Mutating an antibody Fv against UPF0235 protein KN64_06720

The target is UPF0235 protein KN64_06720 from Sulfurovaceae. Every structure and binding outcome here is computed, and none is measured.

Target sequence: MFYSIEQENVTIFIKTQPMASKNEWCGCYGASAIKVRVSAPAVEGSANKELIVFIAKSFKVPKSSVMIESGKSSKLKKVTFPLSEKFQAFVKEMNNGECV

Starting design: VH: DVQLQESGPSLVKPSQTLSLTCSVTGDSISSRFWSWIRKFPGNRLEYMGYVFSDGSAYYNPSLKSRISITRDTSKNQYYLDLNSVTTEDTATYYCANGDGQYWGQGTLVTVSA VL: DIVLTQSPATLSVTPGNSVSLSCRASQSVYEDLHWYQQKSHESPRLLIKYATERLSGIPSRFSGSGSGTDFTLSINSVETEDFGMYFCQQISYSPATFGGGTKLEIK

The predicted pose of the binder on its target:
């Protein structure tokens, strides 16, 4: 499972792939992460900034509420943001967040 | 459809500045990131740097302060300036979009006295 | 910088036979590896992105595999139009780097 929810706060585990033509959610990466393609090179926070914007836009949450809790310099990141209806719909479409 | 075209001189003397233009059609340069790549004799490819959607740039450390990549969004063009060239800068220069799907035709630049 | 070592440097093959091209990275690049073809007097052509994803319009005889440090481009039943240079590229770390290439030539 690539996410958890506690007290209306989402924790999600992300593997980023840089240098993409567009930002996009790409299914599971391993058993416990979701892969995200980012339209930015892997340069000094450029990919992280783009990722934050993409999460905020995807789930209709404030950009300032999206926090990279660990993995700022890694492809594997732990990210938190407020629970939203958009996120609940998203995980339902993604096999309820289950990775096999 | 996205198209890129390099333009500039084919011959540059040592110690001068090599200046190239990439003209882009079919996409806005302000919405994406764009790159310069060169291919040396002997088939070695090198990324030189990128220009980002906000106009800032990243440069390959191997080029240090010799390189500048800029853009003009009103002309939908971005530029390469490489200072203090030597014969080792002789290469075919390409512009390309960020994901590498679209490349210009390439332009051979010879650095020779 | 991440070093990509391609082997062999040259592959001679009779059309109709199958080949595999190797790319080895100096450290893990996950799946963040592309394959390009470049024929004489042409620009590089992206064949495979992210190790395994064939671009639209690329023949199904091309396939990519591998992850981490070891990657393979396979060409099943080589055709005469496939001869040329092949480069791998990692995009996991900046600067993005290319392998030295494999020349595919007629036997």
């Amino acid at each position: 499972m690539f996410y958890s929810i506690e007290q209306e706060n989402v924790t999600i585990f992300i593997k980023t792939q840089p240098m993409a033509s567009k930002n996009e959610w790409c299914g599971c990466y391993g058993a416990s992460a979701i892969k995200v393609r980012v339209s930015a090179p892997a340069v000094e926070g450029s990919a992280n900034k783009e990722l934050i914007v993409f999460i905020a836009k995807s789930f209709k949450v404030p950009k300032s509420s999206v926090m990279i809790e660990s993995g700022k310099s890694s492809k594997l990141k732990k990210v938190t943001f407020p629970l939203s209806e958009k996120f609940q719909a998203f995980v339902k479409e993604m096999n309820n967040g289950e990775c096999v | 459809d996205v198209q890129l075209q390099e333009s500039g001189p084919s011959l540059v003397k040592p110690s001068q500045t090599l200046s190239l233009t990439c003209s882009v059609t079919g996409d806005s340069i302000s919405s994406r990131f764009w790159s310069w790549i060169r291919k040396f004799p002997g088939n070695r490819l090198e990324y030189m740097g990128y220009v980002f959607s906000d106009g800032s740039a990243y440069y390959n450390p191997s080029l240090k302060s010799r390189i500048s990549i800029t853009r003009d969004t009103s002309k939908n063009q971005y530029y390469l300036d490489l200072n203090s060239v030597t014969t080792e800068d002789t290469a075919t220069y390409y512009c390309a979009n960020g994901d590498g799907q679209y490349w210009g035709q390439g332009t051979l630049v010879t650095v020779s006295a | 910088d991440i070093v990509l070592t391609q082997s062999p440097a040259t592959l001679s093959v009779t059309p109709g036979n199958s080949v595999s091209l190797s790319c080895r990275a100096s450290q893990s690049v996950y799946e963040d590896l592309h394959w390009y073809q470049q024929k004489s007097h042409e620009s590089p052509r992206l064949l495979i992105k992210y190790a395994t994803e064939r671009l639209s319009g690329i023949p199904s005889r091309f396939s990519g595999s591998g992850s981490g440090t070891d990657f393979t481009l396979s060409i099943n039943s080589v055709e005469t139009e496939d001869f040329g240079m092949y480069f791998c590229q990692q995009i996991s770390y900046s600067p993005a780097t290319f392998g030295g290439g494999t020349k595919l030539e007629i036997k």

Numbering is sequential along each chain. Binder residues carry VH or VL, and unlabelled residues belong to the target.

The starting Fv sits over two target loops, Pro18 to Ser21 and Ser39 to Glu44. VH Phe33, Tyr50, Phe52 and Tyr58 together cover a nonpolar patch that includes Met19, Pro41 and Val43. The other chain meets a more polar surface: VL Asp32 forms a salt bridge with Lys15, VL Glu53 pairs with Arg37, and VL Tyr50 hydrogen-bonds to the backbone of Pro18 and Ala20. Each variant is compared with the parent sequence, the best design so far.

1. Q: What verdict does VL D32Q earn for predicted binding? A: Unfavourable; predicted binding goes down. In CDR-L1, VL Asp32 pairs with Lys15 and hydrogen-bonds to Gln17. The neutral glutamine hydrogen-bonds to Lys15 and only rests against Gln17. VL Glu31 takes over the old interactions but gives up its bond to Tyr29, apparently a poor exchange. The parent sequence stays.

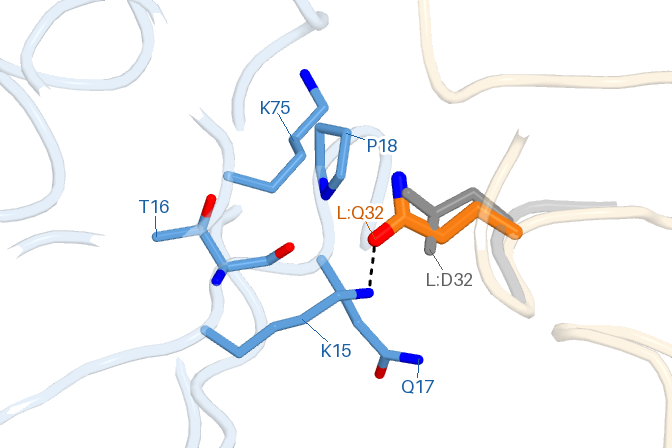
VL D32Q near Lys15 and Gln17, with the old side chain gray, the new one orange and target residues blue. Dashes in these pictures mark polar contacts in a single prediction; the discussion ignores those that don't recur across predictions.

2. Q: Does VH F52M leave predicted binding unchanged? A: No, it goes up. In CDR-H2, VH Phe52 lies against Pro41 and Val43. Methionine keeps Pro41 and reaches Ala40, while VL Ser94 picks up Val43. A flexible nonpolar chain may follow this loop better than a rigid ring. This variant becomes the parent sequence.

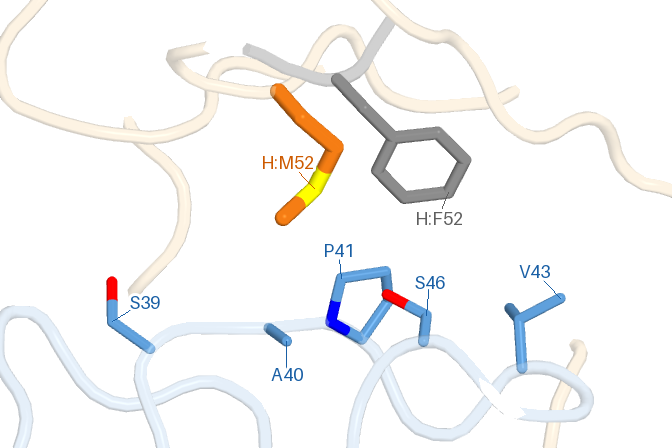
VH F52M beside Ala40, Pro41 and Val43.

3. Q: Is VH Y58R + VL Y30R expected to weaken the interaction? A: Yes, greatly. VH Tyr58 in CDR-H2 touches Val43 and Ser46. Arginine there forms a salt bridge with Glu44 but comes near the similarly charged Lys49. In CDR-L1, VL Arg30 loses the tyrosine's contacts with Lys15 and Lys75, and the pose shifts. Charge repulsion could contribute at either site. Both mutations are dropped.

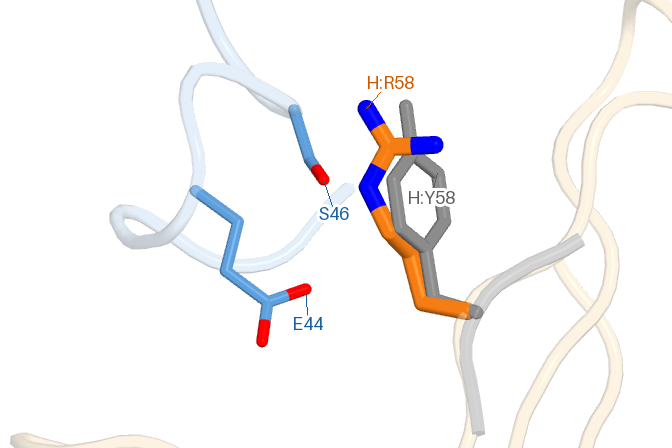
VH Y58R near Glu44 and Ser46, with the old binder laid onto the new pose.

4. Q: Is VH G98E + VL I91W predicted to be affinity-enhancing, affinity-reducing or neutral? A: Strongly affinity-reducing. In the parent sequence, VH Gly98 in CDR-H3 grazes Met19, and VL Ile91 in CDR-L3 contacts Pro18 and Met19. The variant cannot be placed reliably, so its contacts are unknown. Added charge or bulk around Met19 may be the trouble. Neither mutation is kept.

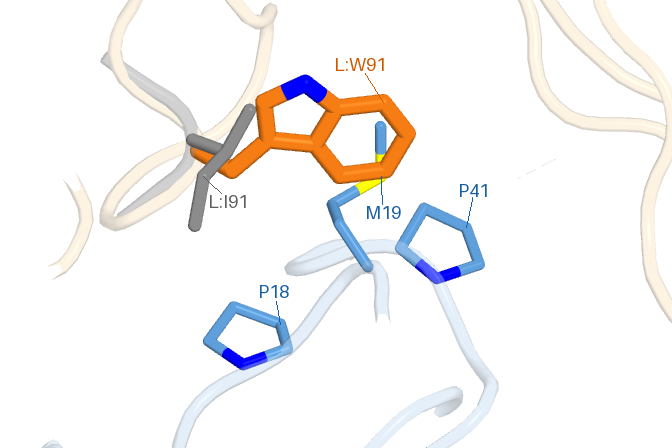
VL I91W near Pro18, Met19 and Pro41, with the variant laid onto the earlier design's pose.

5. Q: Is VH D99N + VL D32T worth synthesizing for tighter binding? A: No, it is predicted to bind far worse. VH Asp99 in CDR-H3 lies beside Ala20 and Ser21, and VL Asp32 engages Lys15 and Gln17. Both charges go, and no dependable binding arrangement emerges. Losing the charge facing Lys15 would fit variant 1, though either mutation could contribute. The parent sequence stays.

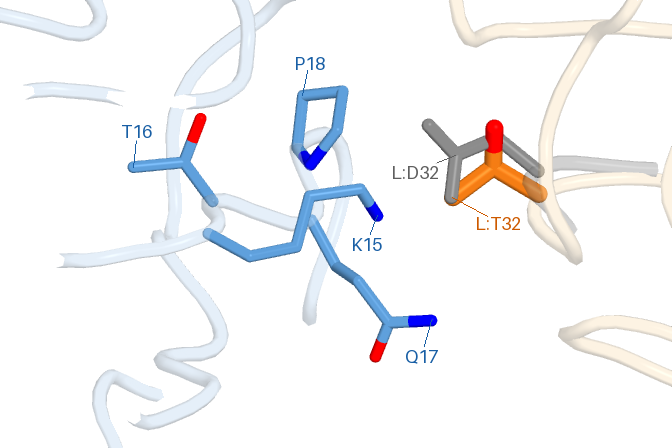
VL D32T near Lys15 and Gln17.

6. Q: How does VL Y50W + VL S94R rate for predicted binding? A: Very unfavourably; it falls steeply. VL Tyr50 in CDR-L2 lies against Gln17 and Arg37 and bonds to the Pro18 backbone, while VL Ser94 in CDR-L3 touches Val43. Both replacements are larger and may crowd the target, but the variant's placement is too uncertain to tell. It is discarded.

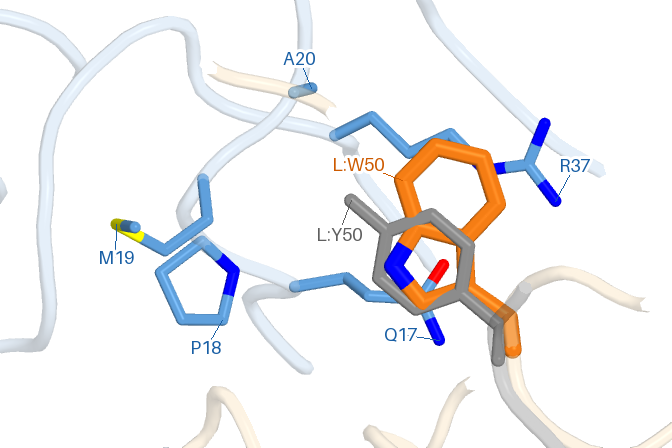
VL Y50W near Gln17, Pro18 and Arg37.

7. Q: Does predicted binding stay the same with VH D54N + VL Y50F? A: No, it drops sharply. VH Asp54 in CDR-H2 only brushes Lys49, and asparagine makes no lasting contact. VL Phe50 keeps Gln17 and Arg37 and touches Ala20, but without a hydroxyl it loses the bond to the Pro18 backbone. That loss is a plausible cause, though it is not isolated. Neither mutation is kept.

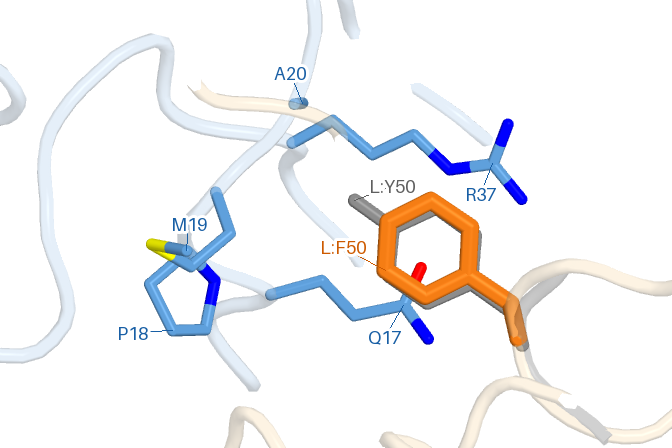
VL Y50F near Gln17, Pro18, Ala20 and Arg37.

8. Q: Does VH Y50W + VL I91V weaken the modelled interaction? A: No, it tightens. In CDR-H2, VH Tyr50 contacts Met19 and Pro41, whereas tryptophan spans Pro41 and Val43. VL Val91 keeps the isoleucine's contact with Met19 and releases Pro18. A broader ring and a smaller aliphatic group may together suit this nonpolar patch. Both enter the parent sequence.

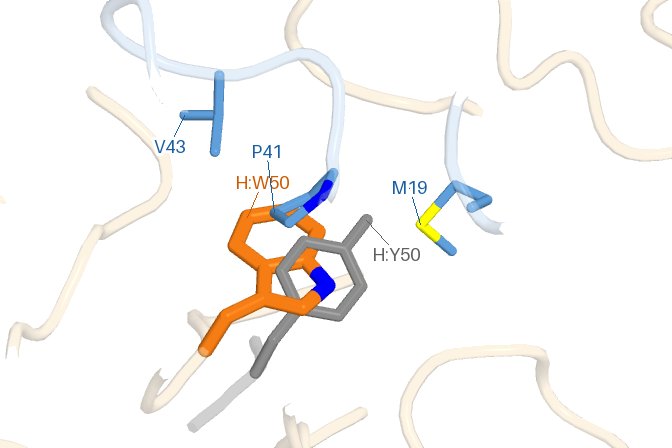
VH Y50W beside Met19, Pro41 and Val43.

9. Q: Which predicted affinity class fits VH Y59F + VL E31I? A: Affinity-reducing, by a wide margin. At VH position 59 in CDR-H2, neither residue holds a steady contact. VL Glu31 in CDR-L1 hydrogen-bonds to Tyr29, whereas isoleucine merely skims Gln17. VL Asp32 also loses its bond to Gln17, and VL Tyr50 its bond to Ala20, suggesting a disturbed polar network. The parent sequence stays.

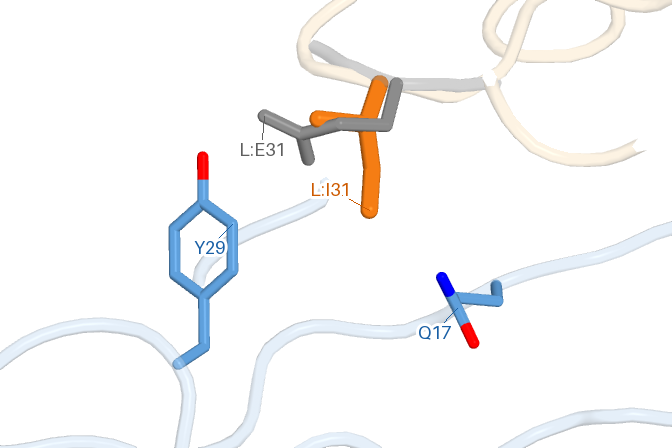
VL E31I near Gln17 and Tyr29.

10. Q: Would VL Y50I + VL Q89F be worth making for tighter binding? A: No, its predicted binding is much weaker. VL Ile50 keeps Gln17 but loses Arg37 and the tyrosine's bonds to the Pro18 and Ala20 backbone. In CDR-L3, VL Phe89 loses the glutamine's faint contact with Met19. New salt bridges from VL Glu31 to Lys15 and Lys35 apparently cannot compensate. Both mutations are dropped.

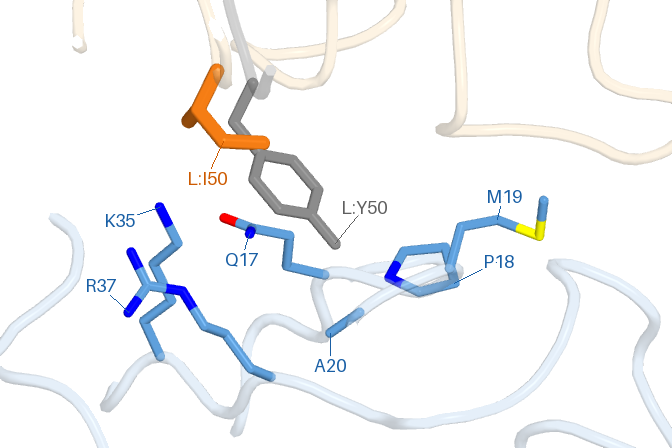
VL Y50I near Gln17, Pro18, Ala20 and Arg37.

11. Q: What is the computed verdict on VL E31M + VL Y50T? A: Very unfavourable; binding is predicted to fall a long way. Methionine removes the carboxylate that bonds to Tyr29. Threonine has a hydroxyl but is probably too short to reach the Pro18 and Ala20 backbone as tyrosine does. No trustworthy pose is available to check this, and the parent sequence stays.

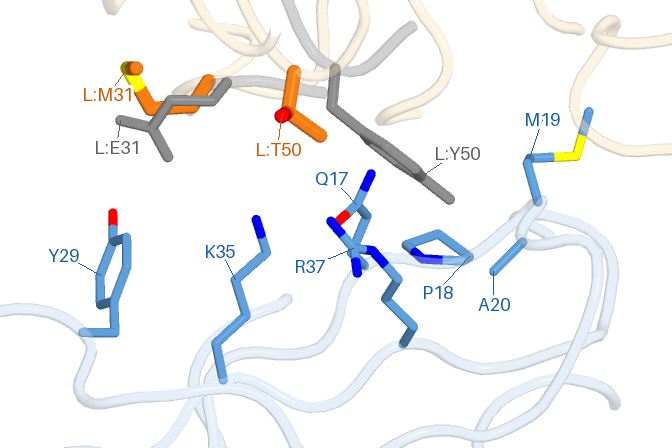
VL Y50T + VL E31M near Pro18, Ala20, Tyr29 and Arg37.

12. Q: Does VH R32G leave expected binding unchanged? A: No, it goes far down. VH Arg32 in CDR-H1 only grazes Ser21 in this parent, and glycine only grazes Ser39, which explains little. However, VH Phe33 loses Ser39 and Pro41, and VH Trp50 loses Val43. Glycine may loosen the loop that positions VH Phe33. The arginine is retained.

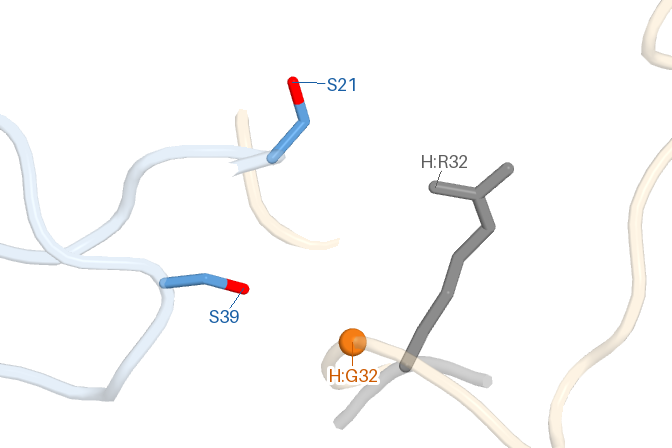
VH R32G near Ser21 and Ser39.

13. Q: Is VH Y58W predicted to weaken the interaction? A: Yes, considerably. VH Tyr58 touches Val43, Glu44 and Ser46, but tryptophan keeps only Val43, and VH Met52 loses Ala40. Together with variant 3, this suggests that the site suits tyrosine's particular shape and polar tip. The parent sequence stays.

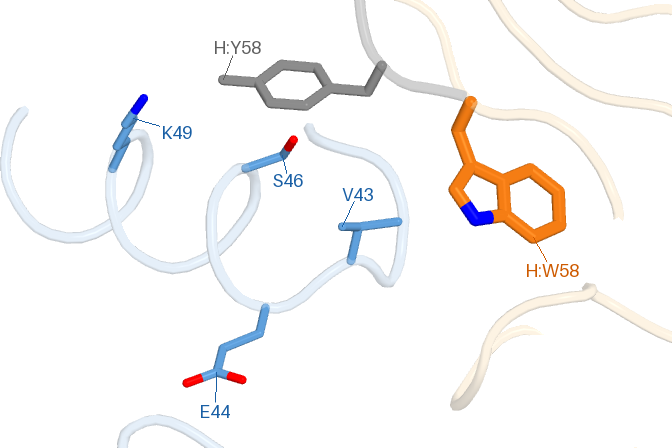
VH Y58W near Val43, Glu44 and Ser46.

14. Q: How is VH F33Y + VL S94G classified for predicted affinity? A: Affinity-enhancing. In CDR-H1, VH Tyr33 keeps the phenylalanine's contacts with Met19, Ser39, Ala40 and Pro41 and adds a hydrogen bond to the Ala20 backbone. VL Gly94 gives up Val43 but preserves the backbone-to-backbone bond with Ala42. The added hydroxyl is an appealing explanation, though neither mutation is tested alone. Both are carried forward.

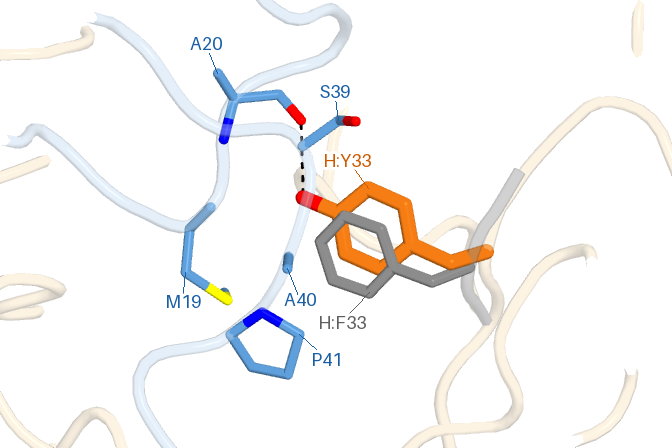
VH F33Y beside Met19, Ala20, Ser39, Ala40 and Pro41.

15. Q: Is VL Y50P + VL A96V worth synthesizing if tighter binding is the goal? A: No, it is expected to bind far worse. VL Pro50 retains only Gln17, losing Arg37 and the bonds to the Pro18 and Ala20 backbone. In CDR-L3, VL Val96 loses the alanine's light touch on Met19. As in variant 10, extra salt bridges from VL Glu31 bring no rescue. Neither mutation is kept.

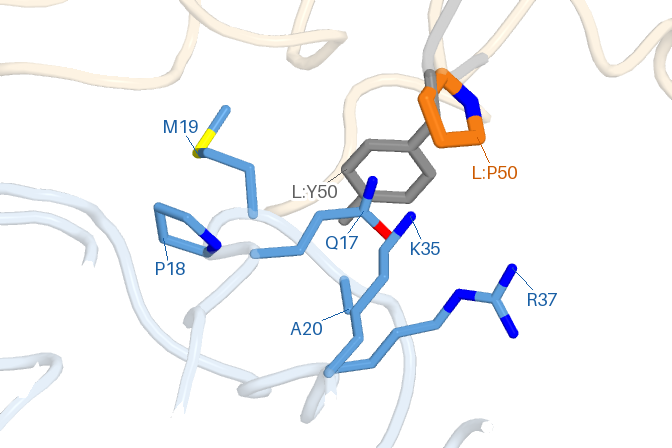
VL Y50P near Gln17, Pro18, Ala20 and Arg37.

16. Q: What verdict does VL Y93F receive for predicted binding? A: Neutral; predicted binding is about flat. Either ring at this CDR-L3 position rests against Lys75, so the hydroxyl seems to add little. The parent sequence stays.

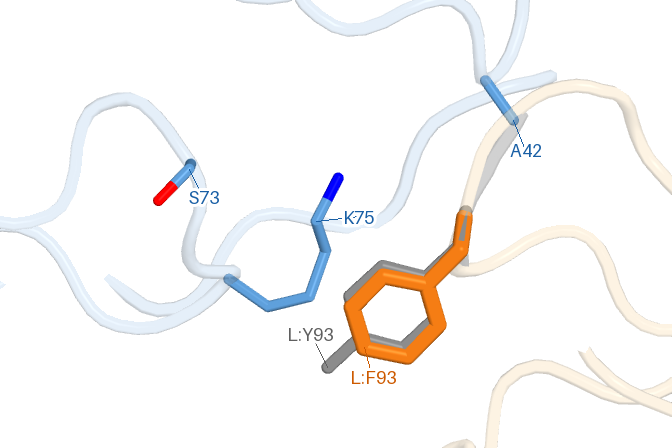
VL Y93F near Ala42, Ser73 and Lys75.

The best design is variant 14, carrying VH F33Y + VH Y50W + VH F52M + VL I91V + VL S94G. It is predicted to bind far better than the starting design, and its interface is modelled with confidence.

Final design: VH: DVQLQESGPSLVKPSQTLSLTCSVTGDSISSRYWSWIRKFPGNRLEYMGWVMSDGSAYYNPSLKSRISITRDTSKNQYYLDLNSVTTEDTATYYCANGDGQYWGQGTLVTVSA VL: DIVLTQSPATLSVTPGNSVSLSCRASQSVYEDLHWYQQKSHESPRLLIKYATERLSGIPSRFSGSGSGTDFTLSINSVETEDFGMYFCQQVSYGPATFGGGTKLEIK

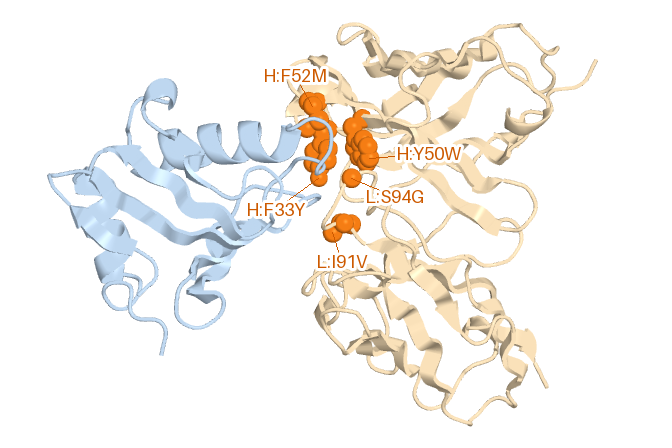
The whole final complex, with the target pale blue, the binder pale orange and side chains that differ from the start as orange spheres.

Against this target, the predictions favour well-fitted nonpolar cover over Met19, Ala40, Pro41 and Val43. Flexible VH Met52 has direct support, while broad VH Trp50 and compact VL Val91 are supported as a pair. So are VH Tyr33, whose hydroxyl reaches the Ala20 backbone, and VL Gly94, which sits against Ala42. Tyrosine is preferred at VH 58, beside Val43, Glu44 and Ser46.

On the polar side, the predictions favour short, acidic VL Asp32 facing Lys15, and VL Glu31 bonding to Tyr29. They also favour VL Tyr50, with its ring against Gln17 and Arg37 and its hydroxyl at the target backbone. Every variant replacing it fares far worse, although each carries a second mutation. At VL 93, tyrosine and phenylalanine serve about equally.

The predictions argue against glycine at VH 32, tryptophan at VH 58 and a neutral residue at VL 32. Less certainly, they discourage arginine near the target's lysines and extra bulk or charge at VH 98 and VL 91, beside Met19.